# Tuning an antibody against PurS

The target is the bacterial phosphoribosylformylglycinamidine synthase subunit PurS.

Target sequence: MKVKVFVKLKEGVLDPQGQTILGSIGRMGYDFATEVRVGKFFEIEVKDKSCEKELEKISADLLSNPIIEEYSIEFVD

Starting antibody, with VH and VL each numbered sequentially: VH: QVQLVQSGAEVKKPGASVKVSCKASGYTSSHSDMHWVRQAPGQGLEWIGKIDPTNDATHFNQKFEDRATLTVDRSTSTVYMELSSLRSEDTAVYYCAKSGFWGKTYWGQGTTVTVSS VL: DIQMTQSPSSLSASVGDRVTITCRTSGNIGRGLAWYQQKPGKAPKLLIYNAATLADAVPSRFSGSGSGTDYTLTISSLQPEDFATYYCQHRGLLSSTFGGGTKVEIK

All structures and binding effects here are computed, not measured.

## CDR-H1 and CDR-L3

VH S32 rests against target E70. Does the S32D variant show enhanced predicted affinity over the starting design?

Prediction: No, greatly diminished. No reliable binding pose emerges, plausibly because aspartate brings a negative charge up to the glutamate.

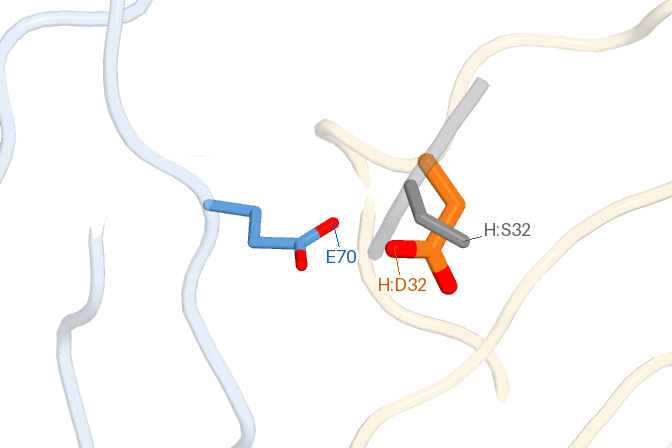
VH S32D near target E70, with the old side chain gray, the new one orange and target residues blue. These views use one predicted model apiece and draw its polar contacts as dashes; only those that persist from model to model count as bonds in the text.

VH S30 only grazes target Y71 and S72. What does S30T do to modelled binding?

Prediction: It leaves binding about unchanged. Threonine hydrogen-bonds to target S72, but the mutation is not kept.

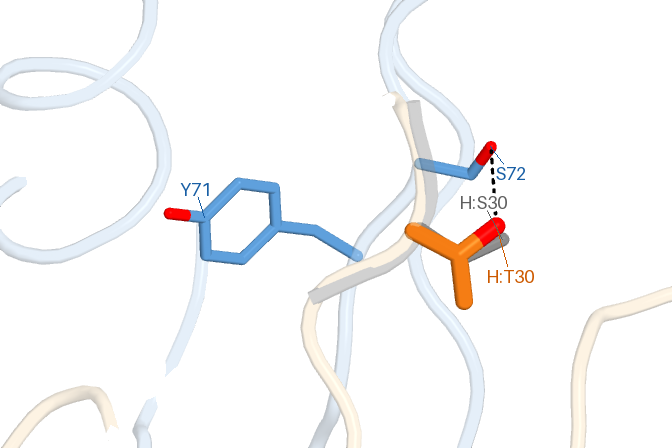
VH S30T near target Y71 and S72.

VL L93 lies against target K10 and V13. Would one anticipate weaker binding from L93Y?

Prediction: No, better binding, and this variant becomes the current lead. Tyrosine packs against target G12 and V13 and hydrogen-bonds to the I67 backbone, probably helped by its longer reach and polar tip.

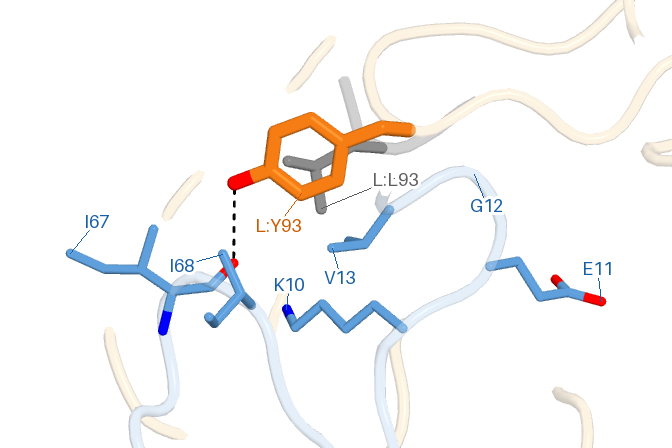
VL L93Y near target K10, G12, V13 and I67.

## CDR-H3 and CDR-H1

VH H31 contacts target E56 and Y71, while VH F101 nestles among target F6, K8, E70, Y71 and S72. Is H31Y with F101Y predicted to be affinity-enhancing, affinity-reducing or neutral?

Prediction: Strongly affinity-reducing. The model finds no dependable pose. Either larger side chain might crowd the interface, but their effects cannot be separated.

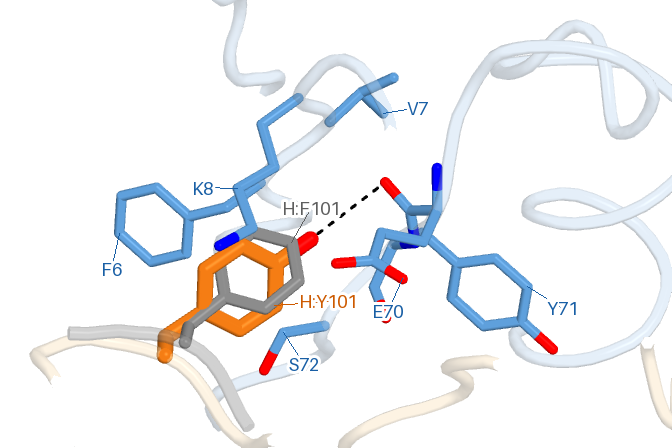
VH F101Y near target F6, K8, E70, Y71 and S72.

Does pairing VH S32H, beside target E70, with VH F101V, in the patch around target F6 and Y71, enhance predicted affinity over the current lead?

Prediction: No, it is sharply diminished. Again the pose is uncertain. Histidine may be too bulky, valine too short, or both.

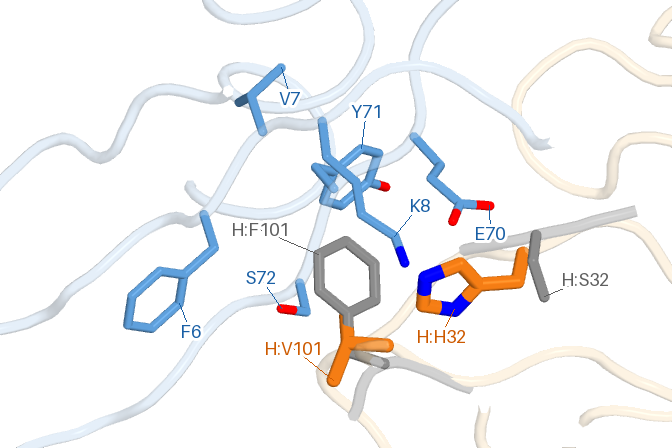
VH S32H and F101V near target F6, K8, E70, Y71 and S72.

VH S30 skims target Y71 and S72, and VH S32 touches target E70. What do S30T and S32T together do to modelled binding?

Prediction: They enhance it, and both join the current lead. VH T30 hydrogen-bonds to target S72, while VH T32 stays against E70. Since S30T alone was neutral in the starting design, the gain may come from S32T or the pairing.

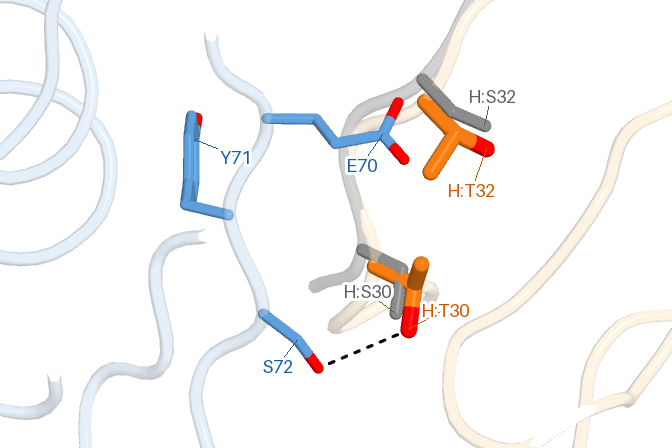
VH S30T and S32T near target E70, Y71 and S72.

VH W102 leans on target F6. Would one anticipate W102Q to bind less well than the current lead?

Prediction: Yes, weaker binding is anticipated. Glutamine makes no lasting target contact, suggesting that F6 is better served by a broad aromatic partner.

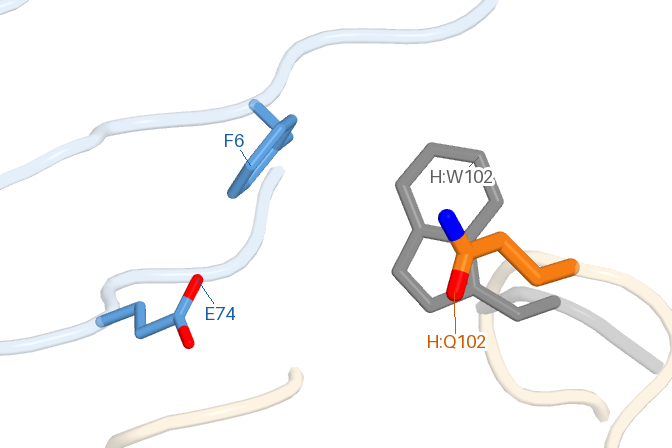
VH W102Q near target F6 and E74.

## The salt bridges of CDR-L3 and CDR-H2

VL R91 packs against target E11 and forms a salt bridge with it. Is R91W expected to raise affinity, lower it or be neutral?

Prediction: It lowers affinity greatly. Tryptophan hardly reaches E11, and the lost charge pairing is the likely cause.

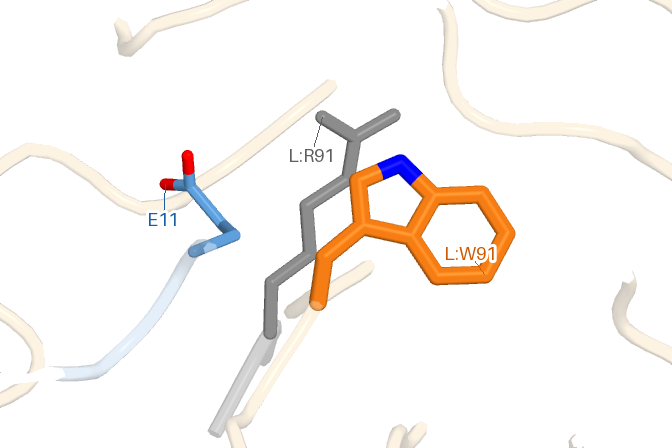
VL R91W near target E11.

VH D52 forms a salt bridge with target K10. Does D52Y show enhanced predicted affinity over the current lead?

Prediction: Yes, enhanced, and it is carried forward. Tyrosine lies against target K10, P66 and E70, and VH H31 gains hydrogen bonds to target E56 and Y71. Broader packing and less negative charge near E70 may outweigh the salt bridge, especially as VH D33 still pairs with K10.

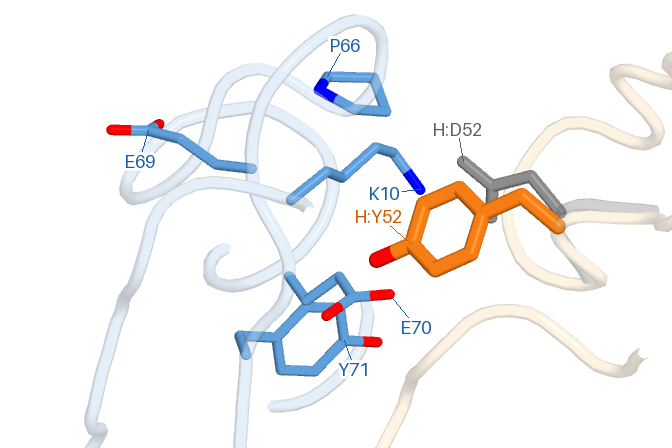
VH D52Y near target K10, P66 and E70.

## The target strand around Y71

VH H31 hydrogen-bonds to target E56 and Y71, while VH G100 just brushes target K8. What do H31S and G100D do to modelled binding?

Prediction: They impair it. Serine retains packing and the backbone bond with Y71 but loses histidine's side-chain bonds, and aspartate finds no stable partner. Either mutation could be responsible.

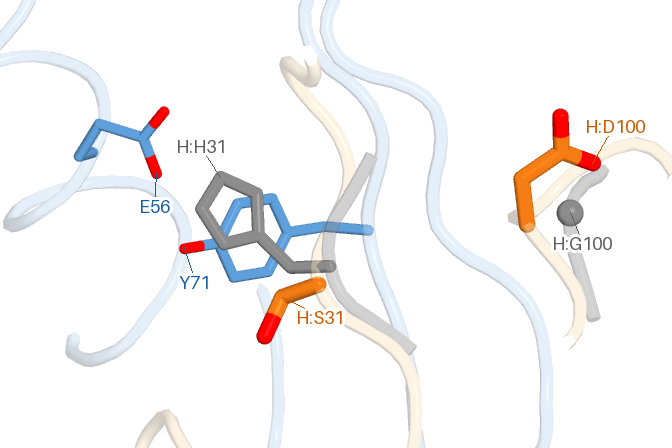
VH H31S and G100D, with target E56 and Y71.

VH T32 sits against target E70. Would one anticipate weaker binding from T32I?

Prediction: Yes, much weaker. Isoleucine loses that contact, and the side-chain hydrogen bonds of VH T30 and H31 disappear. Alongside the aspartate result, this suggests a position suited to small, uncharged, hydroxyl-bearing residues.

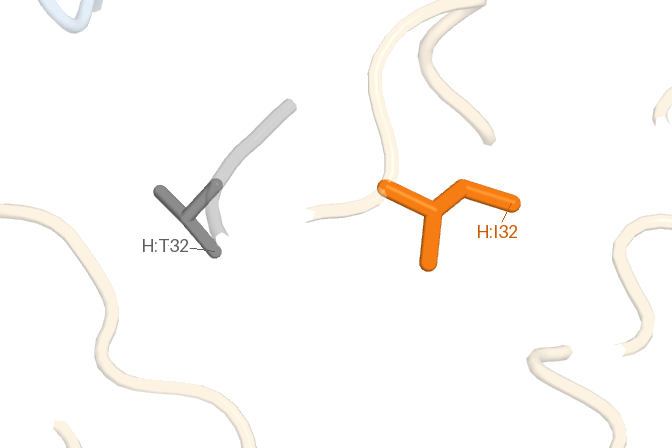
VH T32I, with the earlier binder overlaid on the new pose and no target residues drawn.

VH H31 bonds to target E56 and Y71, and VH F101 spans the patch from target F6 to S72. How would you classify the predicted effect of H31S with F101I?

Prediction: Strongly affinity-reducing. Serine again gives up the side-chain bonds. Isoleucine touches target K8, Y71 and S72 but misses F6 and E70, so losing the flat ring probably contributes.

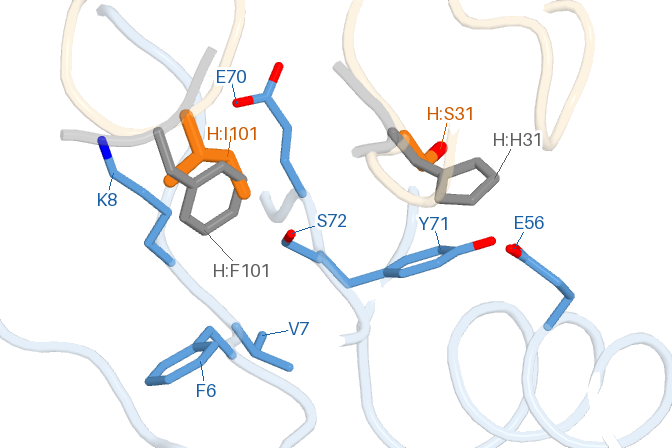
VH H31S and F101I near target F6, K8, E56, E70, Y71 and S72.

VH N55 touches target P66. Does N55F, combined with VH F101V in the patch around target F6 and Y71, enhance predicted affinity?

Prediction: No, it is greatly diminished. VH F55 still meets P66, but valine holds no contact. Every variant replacing VH F101 fares far worse, which implicates that position, although it is never mutated alone.

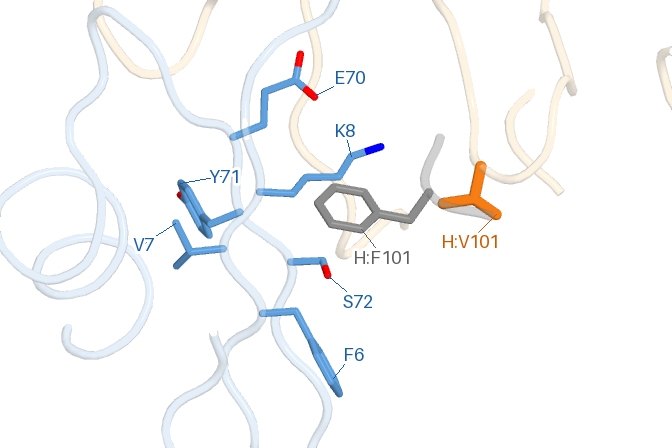
VH F101V near target F6, K8, E70, Y71 and S72.

## CDR-H1, CDR-H2 and CDR-L1

VH S29 packs against target I73 and hydrogen-bonds to its backbone. What does S29Y do to modelled binding?

Prediction: It leaves binding roughly unchanged and is not adopted. Tyrosine keeps the backbone pairing with I73 and reaches target E52 and F75, perhaps only offsetting the loss of serine's side-chain bond.

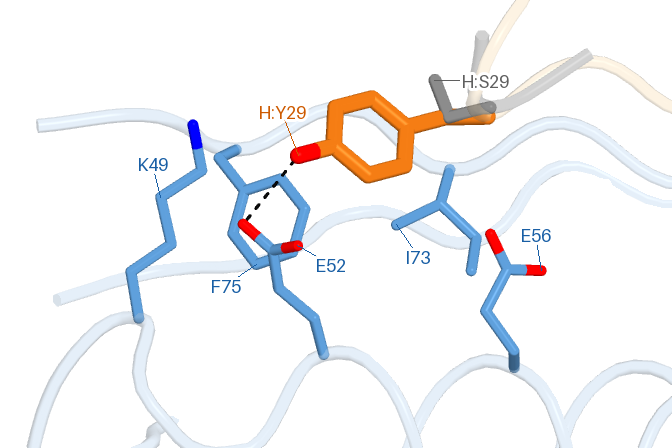
VH S29Y near target E52, I73 and F75.

VH T32 touches target E70, while VL R31 contacts target E35 and bonds to the T34 backbone. Would one anticipate weaker binding from VH T32S with VL R31N?

Prediction: No, comparable binding, so the current lead stands. Serine stays against E70 and asparagine hydrogen-bonds to E35, suggesting that both positions tolerate these polar alternatives.

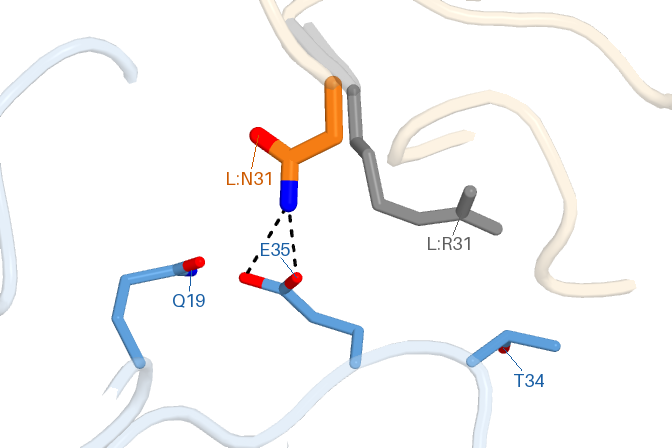
VL R31N near target Q19, T34 and E35.

VH S29 holds target I73, while VH D33 forms a salt bridge with target K10 and a backbone bond to E70. Is S29A with D33G predicted to be affinity-enhancing, affinity-reducing or neutral?

Prediction: Strongly affinity-reducing. Alanine loses I73, glycine keeps only the backbone bond, and VH Y52 leaves target P66 and E70. Together these losses apparently outweigh removing a negative charge near E70.

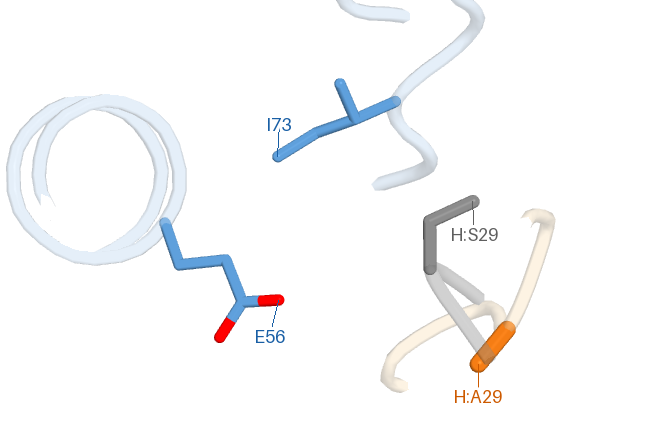
VH S29A near target E56 and I73.

VH T54 rests on target A60, while VL G32 has no consistent target contact. Does VH T54V with VL G32N enhance predicted affinity over the current lead?

Prediction: Yes, enhanced, and both are kept. Valine packs against target A60 and Y71, asparagine lightly touches target G12, and VH S99 gains a hydrogen bond to target E11. Swapping a hydroxyl for a methyl plausibly suits the nonpolar patch, but neither mutation is tested alone.

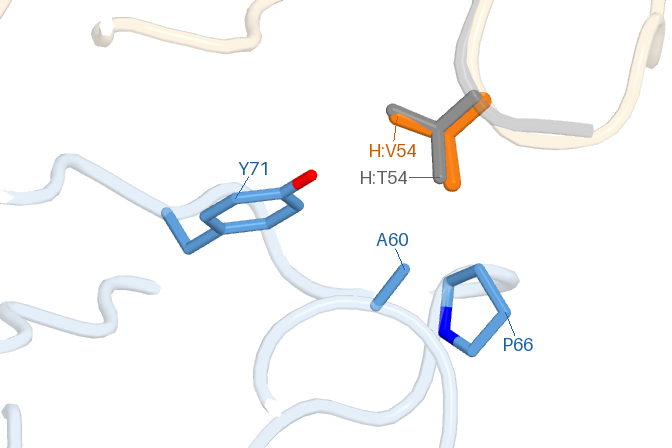
VH T54V near target A60, P66 and Y71.

## The whole interface

The best design carries VH S30T, S32T, D52Y and T54V with VL G32N and L93Y. It is predicted to bind far better than the start, with a confidently modelled interface.

Final sequences: VH: QVQLVQSGAEVKKPGASVKVSCKASGYTSTHTDMHWVRQAPGQGLEWIGKIYPVNDATHFNQKFEDRATLTVDRSTSTVYMELSSLRSEDTAVYYCAKSGFWGKTYWGQGTTVTVSS VL: DIQMTQSPSSLSASVGDRVTITCRTSGNIGRNLAWYQQKPGKAPKLLIYNAATLADAVPSRFSGSGSGTDYTLTISSLQPEDFATYYCQHRGYLSSTFGGGTKVEIK

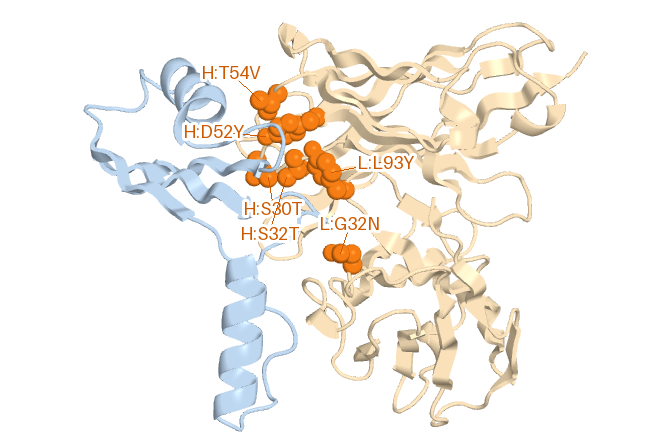
The final complex, with the target pale blue, the antibody pale orange and mutated side chains as orange spheres.

Along the target's E70 to I73 strand, the predictions favor backbone pairing from VH S29 and H31, with histidine also reaching target E56, and small hydroxyl-bearing residues at VH 30 and 32. Around target F6, they favor aromatic cover from VH F101 and W102.

In the target's K10 to V13 loop, they favor opposite charges: VL R91 for E11 and, less certainly, VH D33 for K10. Tyrosines at VH 52 and VL 93 extend packing to target P66 and G12 respectively, and VH V54 appears to suit target A60 and Y71.

The predictions argue against aspartate or bulk at VH 32, replacing VH F101, glutamine at VH 102, and trading the charge of VL R91 for a ring. They do not reward extra contacts automatically, as VH S29Y shows.